Target: Putative endonuclease, from Bacteria (possibly one domain of it): MNATFYILYSNDADKYYIGHTTEPIKERLRKHLSNHDGFTAKYKDWTIIYTEEYATKELAYQRERQVKAWKSRKKIARFFFYF

Starting antibody, heavy (VH) and light (VL) chains, each numbered sequentially: VH: QVQLPESGPRLVKPSETLSLTCSVSGESISDNGVSYTWIRQHPGKGLEWIGNIYLFGFTNYSPSLKTRLTISIDTSKNQFYLRLNSATAADTAVYYCAREEATEKGSFDGQRGMGVWGQGTTVTVSS VL: DIVMTQSPLSLPVTPGEPASISCRSSQSLLDSDGINFLDWYLQKPGQSPQLLIYLASKRASGVPDRFSGSGSGTYFTLKISRVEAEDVGVYYCMQSNEDPDTFGQGTKVEIK

Predicted structure:
């Protein structure tokens, strides 16, 4: 596997983040938690709640764009947040 | 057979917090492919969705109640909760908990709506 | 919020008669995959609501086949082919396509 599609969630922010990476997912999470100018920088409780593995970066990015195009918190909840 | 009995005080004074518990029996609140929902019904009126909760504490609230509302879960007790702060007479209702089913985690075609409901509990907000 | 409008609000019936209830939404209930997030519930007198139809047309477990749902987008219909005495109560449509979930006003079905 060469790339990871992933979703982060912060309870404190009540927000999710959708991304992809070619890095090990734990290193990507560490970068999200560091103090940078990103969407995720304000909160320290971001966790990885979902991953999918892809053979290429391009495939993982395509999945990211597909899921972002839903523009629906409810569909995100239904696909990725059920118990 | 899944059951969702609601419990909590039947009488709440104005300005106090309305607090209810939904006890889940017949399944574990963990990796069971569902979400849990609170719904209320005012005397002689229709149904009103209050909010729901998903895994990881992912919650959604009715905009009209959002500023006073907290829904939470305790998986170790197999319960989920409703807290509605600053109660008024307008909060008098029968409160139901319900569970929205899905057949496969992460699958869209398995959803079945709210297939299991509690029996309801009447809460009166009165001085 | 998506407004759900039911018609009629009161429906007196004779047992054995067909019944039809309509539900209209203020915007489409089709999601990005073309699925209609429209459910029908029955609340019998003194009982909790029970699911009859989900995803516009699918019968919930244990629901008799005299109940059927149809429609798409903004207009939906629940039909009872032959009403029985046990079918009295208030019928609600509900959308779950966008938060908040919203119900119609209810249709009271009663024996005339």
């Amino acid at each position: 596997m060469n790339a990871t599609f992933y979703i982060l969630y912060s309870n404190d922010a009540d927000k999710y983040y959708i991304g992809h990476t070619t890095e090990p997912i734990k290193e990507r999470l560490r970068k999200h938690l560091s103090n940078h100018d990103g969407f995720t920088a304000k909160y320290k409780d971001w966790t990885i709640i979902y991953t999918e593995e892809y053979a290429t970066k391009e495939l993982a990015y395509q999945r990211e764009r597909q899921v972002k195009a839903w523009k629906s918190r409810k569909k995100i909840a239904r696909f990725f947040f059920y118990f | 057979q899944v059951q969702l009995p609601e419990s909590g005080p039947r009488l709440v004074k104005p300005s106090e917090t309305l607090s209810l518990t939904c006890s889940v029996s017949g399944e574990s609140i963990s990796d069971n492919g569902v979400s849990y929902t609170w719904i209320r019904q005012h005397p002689g009126k229709g149904l009103e969705w209050i909010g729901n909760i998903y895994l990881f504490g992912f919650t959604n609230y009715s905009p009209s109640l959002k500023t006073r509302l907290t829904i939470s879960i305790d998986t170790s007790k197999n319960q989920f909760y409703l807290r509605l702060n600053s109660a008024t007479a307008a909060d008098t209702a029968v409160y139901y908990c319900a569970r929205e089913e899905a057949t496969e985690k992460g699958s869209f075609d398995g959803q079945r709506g709210m297939g299991v409901w509690g029996q309801g509990t009447t809460v009166t907000v009165s001085s | 919020d998506i407004v759900m409008t039911q018609s009629p609000l009161s429906l007196p019936v004779t047992p054995g008669e067909p019944a039809s209830i309509s539900c209209r939404s203020s915007q489409s209930l089709l999601d990005s995959d073309g699925i209609n997030f429209l459910d029908w519930y029955l609340q019998k007198p003194g009982q909790s609501p029970q699911l009859l139809i989900y995803l516009a047309s699918k019968r919930a477990s244990g629901v008799p086949d005299r109940f059927s749902g149809s429609g798409s987008g903004t207009y939906f219909t629940l039909k009872i082919s032959r009403v029985e005495a046990e079918d009295v109560g208030v019928y609600y449509c509900m959308q779950s396509n966008e938060d908040p979930d919203t119900f119609g006003q209810g249709t009271k079905v009663e024996i005339k």

Every structure and every binding outcome described here is computed, not measured.

## Step 1: heavy G33

What does a large aromatic side chain do in CDR-H1, with the edit heavy G33->Y? By the model, the edited design is about as likely to bind as the start, which remains the best design so far. G33 shares a backbone-to-backbone hydrogen bond with target F83. Y33 loses it but rests against target Y82, and that aromatic contact may roughly offset the loss.

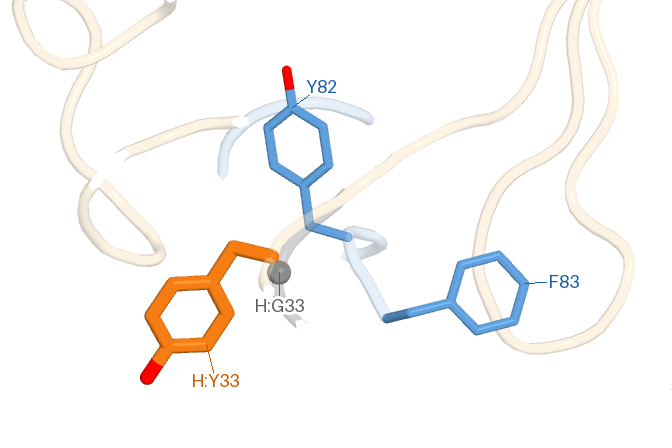
Heavy G33->Y beside target Y82 and F83, with the old side chain gray, the new one orange and the target's residues blue. In every panel, a dashed line is a polar contact in that particular model; the text counts only contacts that most of the models share.

## Step 2: heavy I53 and G106

What if two loops change together, with I53->K in CDR-H2 and G106->A in CDR-H3, both heavy? The pair is predicted to diminish binding severely, so neither edit is kept. Before, I53 only grazes target F83, while G106 has a backbone-to-backbone hydrogen bond with target F79. Afterwards the model finds no reliable placement, so there are no new contacts to read, and the two edits can't be told apart. A charged lysine near a phenylalanine is one plausible problem.

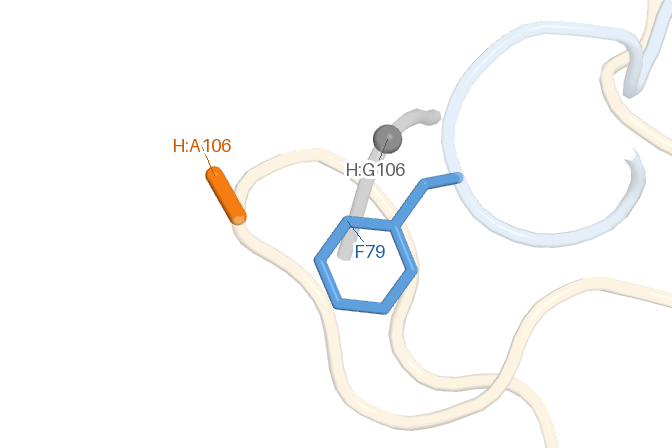
Heavy G106->A near target F79, laid onto the earlier design's pose.

## Step 3: heavy G106

How does the same CDR-H3 position take a branched, greasy side chain, G106->V? This design is expected to be a stronger binder, and V106 is carried forward in the new best design so far. The contacts don't explain why. The backbone hydrogen bond with target F79 gives way to a slight touch, and heavy F108 also leaves F79. Heavy L55 and A102 come off target Y82, while heavy T103 settles against it.

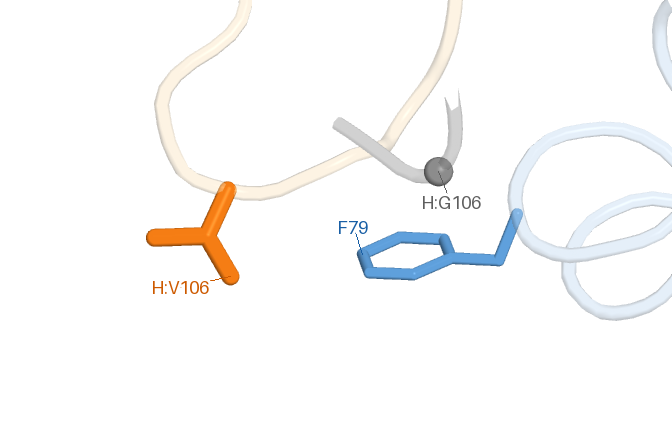
Heavy G106->V near target F79, with the old binder laid onto the new pose.

## Step 4: heavy G33

With V106 in place, what does a small polar side chain do in CDR-H1, G33->S? It is far less likely to bind, by the model, and the edit is dropped. G33 holds target F83 through a backbone-to-backbone hydrogen bond; with S33 alone, the model can't settle on a trustworthy arrangement. The change is small, and the contacts offer no clear reason for so large a drop.

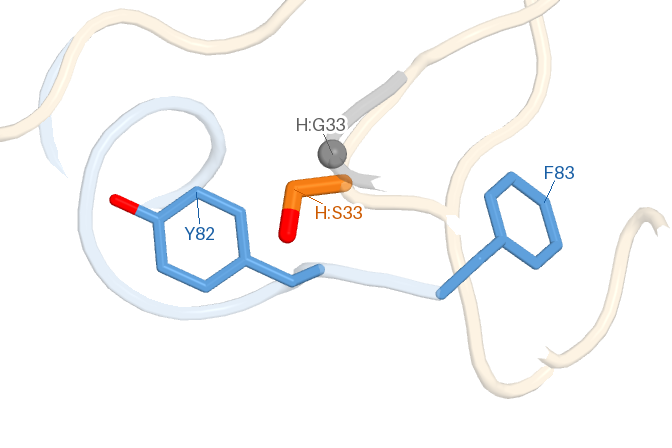
Heavy G33->S beside target Y82 and F83.

## Step 5: heavy E104

Can an aromatic ring replace an acid in CDR-H3, E104->Y? The swap is predicted to diminish binding greatly, and E104 stays. In the best design so far, E104 lies against target F79. With Y104 the predicted placement is no longer dependable. Tyrosine is bulkier and lacks the negative charge, so either difference could matter, but no contact shows which.

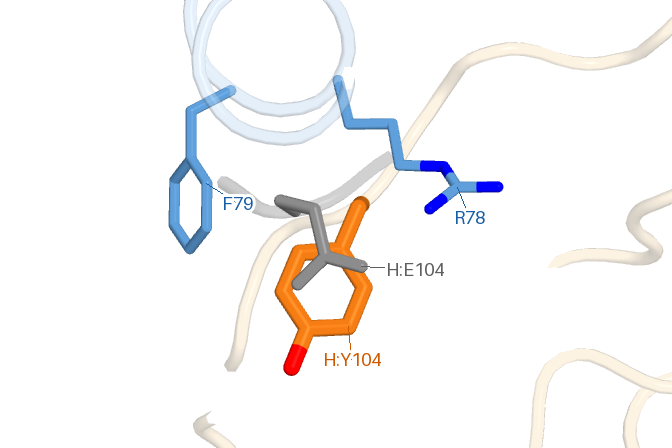
Heavy E104->Y near target R78 and F79.

## Step 6: heavy F56

What happens when a CDR-H2 aromatic becomes a smaller polar residue, F56->N? The edited design is expected to be a weaker binder, and F56 is retained. F56 makes a backbone hydrogen bond to target N11 and packs against target I49 and F81; N56 keeps only F81. Heavy I29, G33 and V34 also lose contacts with target F83. Heavy S35 gains contact with target Y82 and heavy K66 a salt bridge with target D14, apparently without compensating. Asparagine is probably too polar and small for this greasy patch.

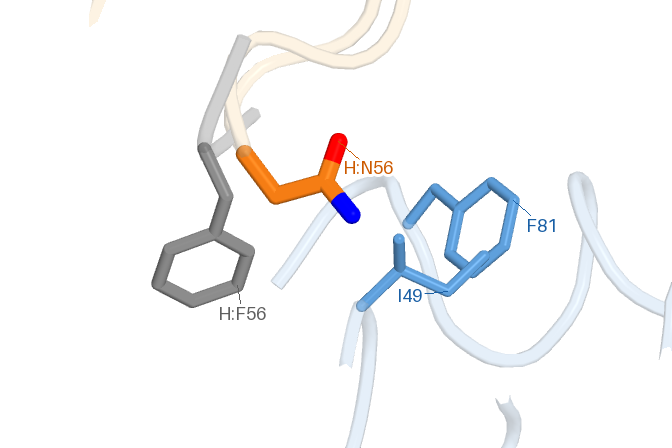
Heavy F56->N near target I49 and F81, with the old binder laid onto the new pose.

## Step 7: heavy N60

Does a negative charge help at the far end of CDR-H2, N60->E? The model sees binding as essentially unchanged, so the best design so far stands. N60 hydrogen-bonds to target R73, whereas E60 forms a salt bridge with target K74. One polar partnership replaces another, which may be why little changes. Heavy L55 also gains packing on target F81.

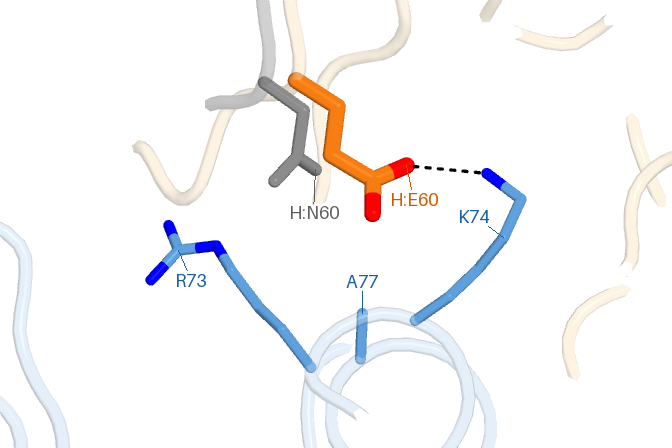
Heavy N60->E near target R73, K74 and A77.

## Step 8: heavy G33 and Q111, light N97

What do three edits do together: heavy G33->S in CDR-H1, heavy Q111->L in CDR-H3 and light N97->L in CDR-L3? The trio is predicted to boost binding, and all three enter the new best design so far. S33 keeps the backbone hydrogen bond with target F83. L111 packs on target R78, where Q111 had no lasting contact, and L97 still just brushes target K74. Heavy V34 trades its backbone bond with F83 for packing on target R78 and Y82; heavy Y54 reaches R78, and T103 leaves Y82. The extra packing around R78 may help, but no single edit can claim the gain, and S33 alone fared badly in step 4.

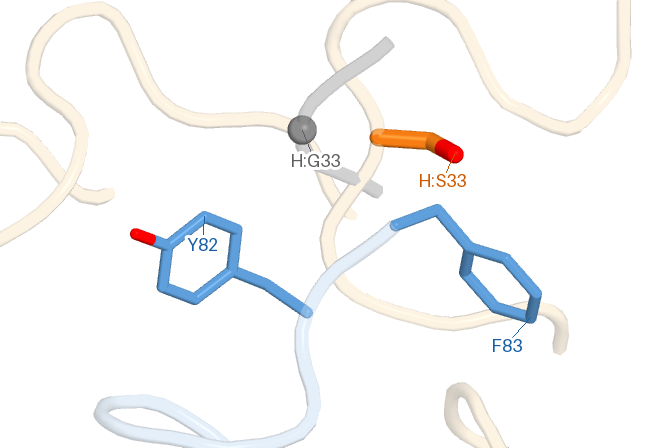
Heavy G33->S beside target Y82 and F83.

## Step 9: heavy N60, E104 and F108

How does the heavy chain take N60->D in CDR-H2 with E104->Y and F108->P in CDR-H3? This combination is expected to be a much weaker binder, and none of it is kept. D60 does form a salt bridge with target R73, in place of N60's hydrogen bond. P108 holds only target F79, where F108 also packed on target W70 and K75. Position 104 has no steady target contact either way. Heavy V34 and Y54 let go of target R78, a loss that new contacts to target Y82 and D14 seem not to repay. The blame can't be divided, though E104->Y also did badly alone.

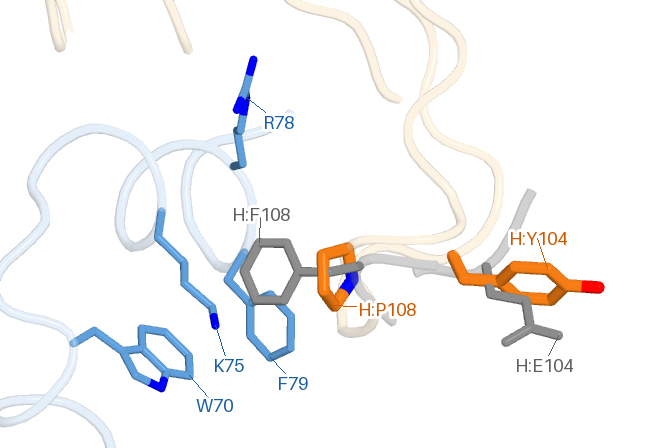
Heavy F108->P and E104->Y near target W70, K75, R78 and F79.

## Step 10: heavy K105 and light F37

What follows from heavy K105->P in CDR-H3 together with light F37->Y in CDR-L1? The pair is far less likely to bind, by the model, and both edits are set aside. K105 packs on target Y82, and light F37 on target R78. Neither contact can be traced afterwards, because the modelled placement is unreliable. Proline is the more drastic substitution, but nothing here separates the two.

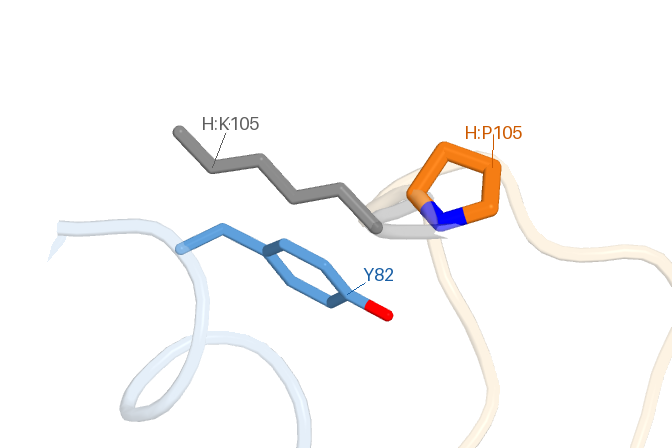
Heavy K105->P near target Y82.

## Step 11: heavy N60

And N60->D in CDR-H2, this time by itself? It is predicted to diminish binding drastically, so N60 remains. N60's hydrogen bond to target R73 has no readable successor, since the model is unsure where the edited binder sits. An acid near an arginine sounds favorable, yet the longer glutamate of step 7 only held level. Charge alone evidently doesn't decide this position, and the contacts don't say what does.

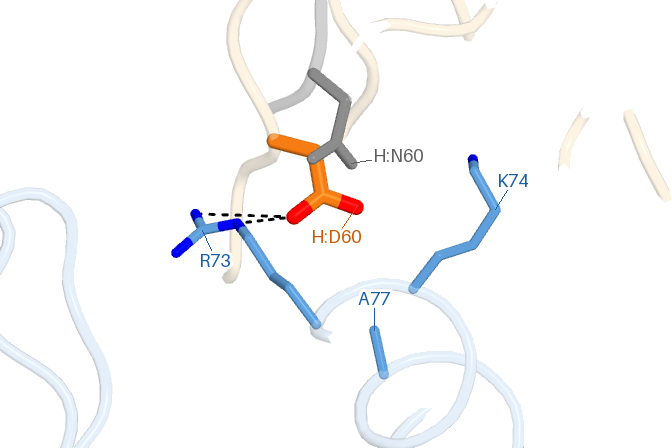
Heavy N60->D near target R73, K74 and A77.

## Step 12: light F37 and D101

What do two light-chain edits do, F37->S in CDR-L1 and D101->N in CDR-L3? Together they are expected to make a far weaker binder, and both are rejected. F37 packs on target R78, and D101 forms a salt bridge with target K74. The edited pair has no dependable placement. Asparagine can't supply the negative charge that pairs with lysine, and serine offers much less surface, so either loss may contribute.

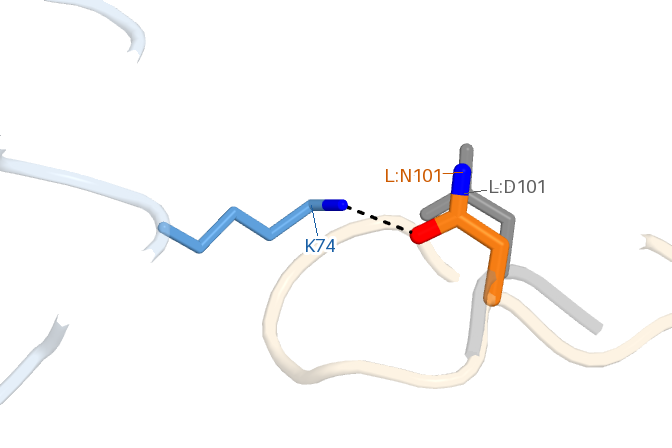
Light D101->N near target K74.

## Step 13: heavy G57

What does a polar side chain add in CDR-H2, G57->N? The edit is predicted to boost binding, and N57 joins the new best design so far. Its contacts hardly move: both G57 and N57 lightly touch target Y9 and N11. The gain therefore has no clear explanation at the interface.

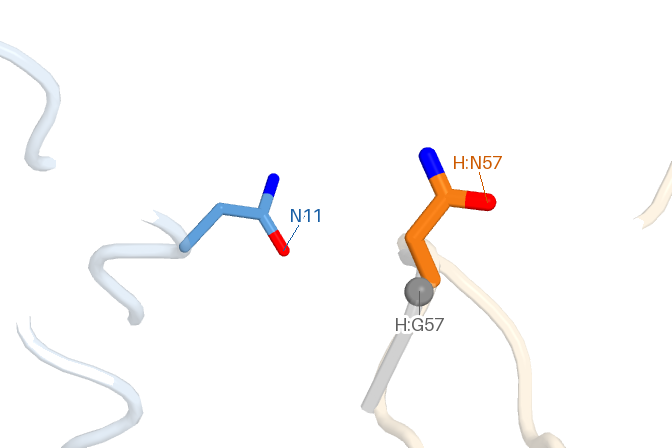
Heavy G57->N near target N11.

## Step 14: heavy L55

Is a slightly smaller greasy side chain enough in CDR-H2, L55->V? By the model, this design is much less likely to bind, and L55 stays. L55 pairs backbone to backbone with target F81 and packs on target Y82 and F83. With V55, no placement can be trusted. Valine is just as nonpolar but smaller, so it may cover these aromatic residues less well.

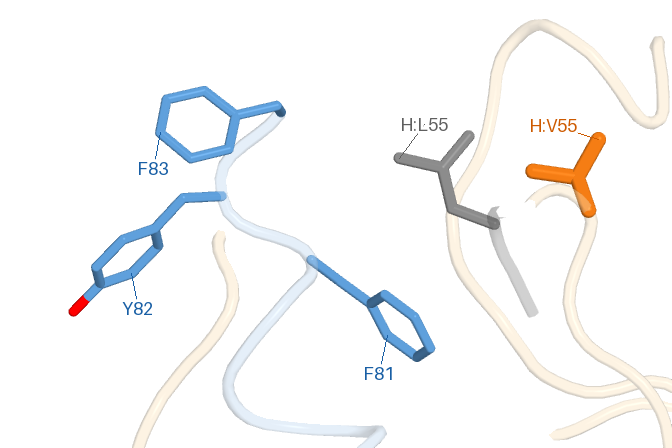
Heavy L55->V near target F81, Y82 and F83.

## Step 15: heavy Y36 and F108

What if two heavy-chain aromatics go at once, Y36->L in CDR-H1 and F108->P in CDR-H3? The pair is expected to be a stronger binder, and both edits are carried into the new best design so far. L36 still packs on target F83. P108 keeps target F79 but gives up K75. Heavy S33 now packs on F83, while heavy S30 no longer does. The main nonpolar contacts survive with smaller side chains, though the gain can't be assigned to either edit.

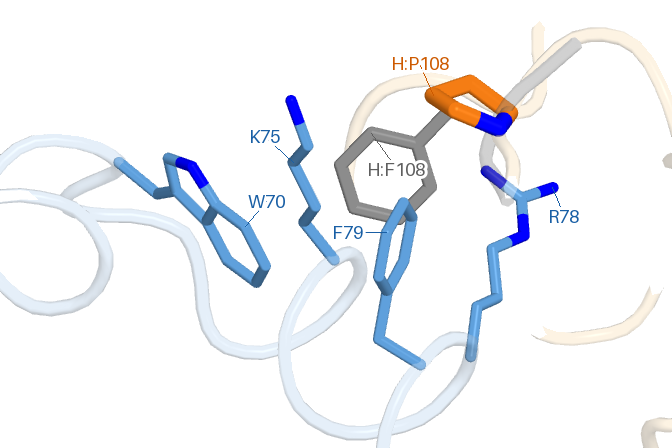
Heavy F108->P near target W70, K75, R78 and F79.

## Step 16: heavy S33, V34 and P108

How do S33->G and V34->Y in CDR-H1 combine with P108->L in CDR-H3, all heavy? The trio is predicted to diminish binding, and the best design so far is unchanged. G33 keeps the backbone bond with target F83 but not S33's packing. Y34 gains a backbone bond with F83 but leaves target R78 and Y82. L108 reaches target K75 and R78 as well as F79, and heavy Y54, E100 and A102 gain contacts with Y82. Against that, heavy L36 comes off F83 and L55 off target F81. Those lost nonpolar contacts may outweigh the gains, but the edits can't be separated.

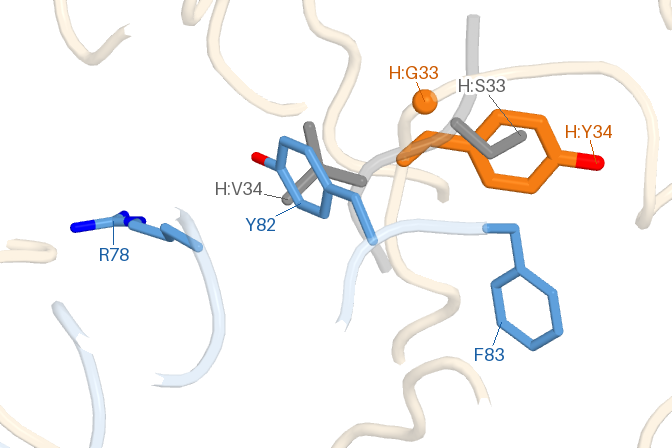
Heavy V34->Y and S33->G near target R78, Y82 and F83.

## The best design overall

The design from step 15 finishes best, and is predicted to be a far stronger binder than the start. It carries heavy G33->S, Y36->L, G57->N, G106->V, F108->P and Q111->L, plus light N97->L.

Best design, heavy and light chains: VH: QVQLPESGPRLVKPSETLSLTCSVSGESISDNSVSLTWIRQHPGKGLEWIGNIYLFNFTNYSPSLKTRLTISIDTSKNQFYLRLNSATAADTAVYYCAREEATEKVSPDGLRGMGVWGQGTTVTVSS VL: DIVMTQSPLSLPVTPGEPASISCRSSQSLLDSDGINFLDWYLQKPGQSPQLLIYLASKRASGVPDRFSGSGSGTYFTLKISRVEAEDVGVYYCMQSLEDPDTFGQGTKVEIK

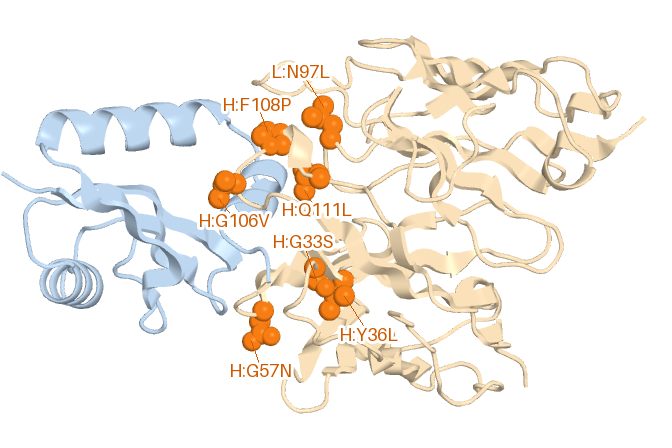
The whole final complex, target pale blue and binder pale orange, with the side chains that differ from the start as orange spheres.

## What this target wants from a binder

The predictions favor a greasy heavy-chain surface against target F81, Y82 and F83. L55 and F56 are its best-tested members: trimming the first to valine or making the second polar is predicted to hurt. Heavy I29, L36, F58 and I73 add nonpolar contacts there.

Around the target's basic residues, the predictions favor acids and close packing. Light D31 and D33 pair with K75, light D99 and D101 with K74, and heavy E100 with R78, which heavy L111 and light F37 also cover. Light F37 and D101 were edited only in company, so their separate worth stays uncertain.

Some positions resist simple rules. At heavy 60, asparagine and glutamate rank alike while aspartate does badly, so an added charge is no guarantee. Heavy E104 is best left alone, as tyrosine fails both by itself and in company. Valine at heavy 106 and asparagine at heavy 57 are favored without a clear contact to credit. Serine at heavy 33 and proline at heavy 108 each appear in both better and worse designs, so their value seems to depend on the surrounding edits.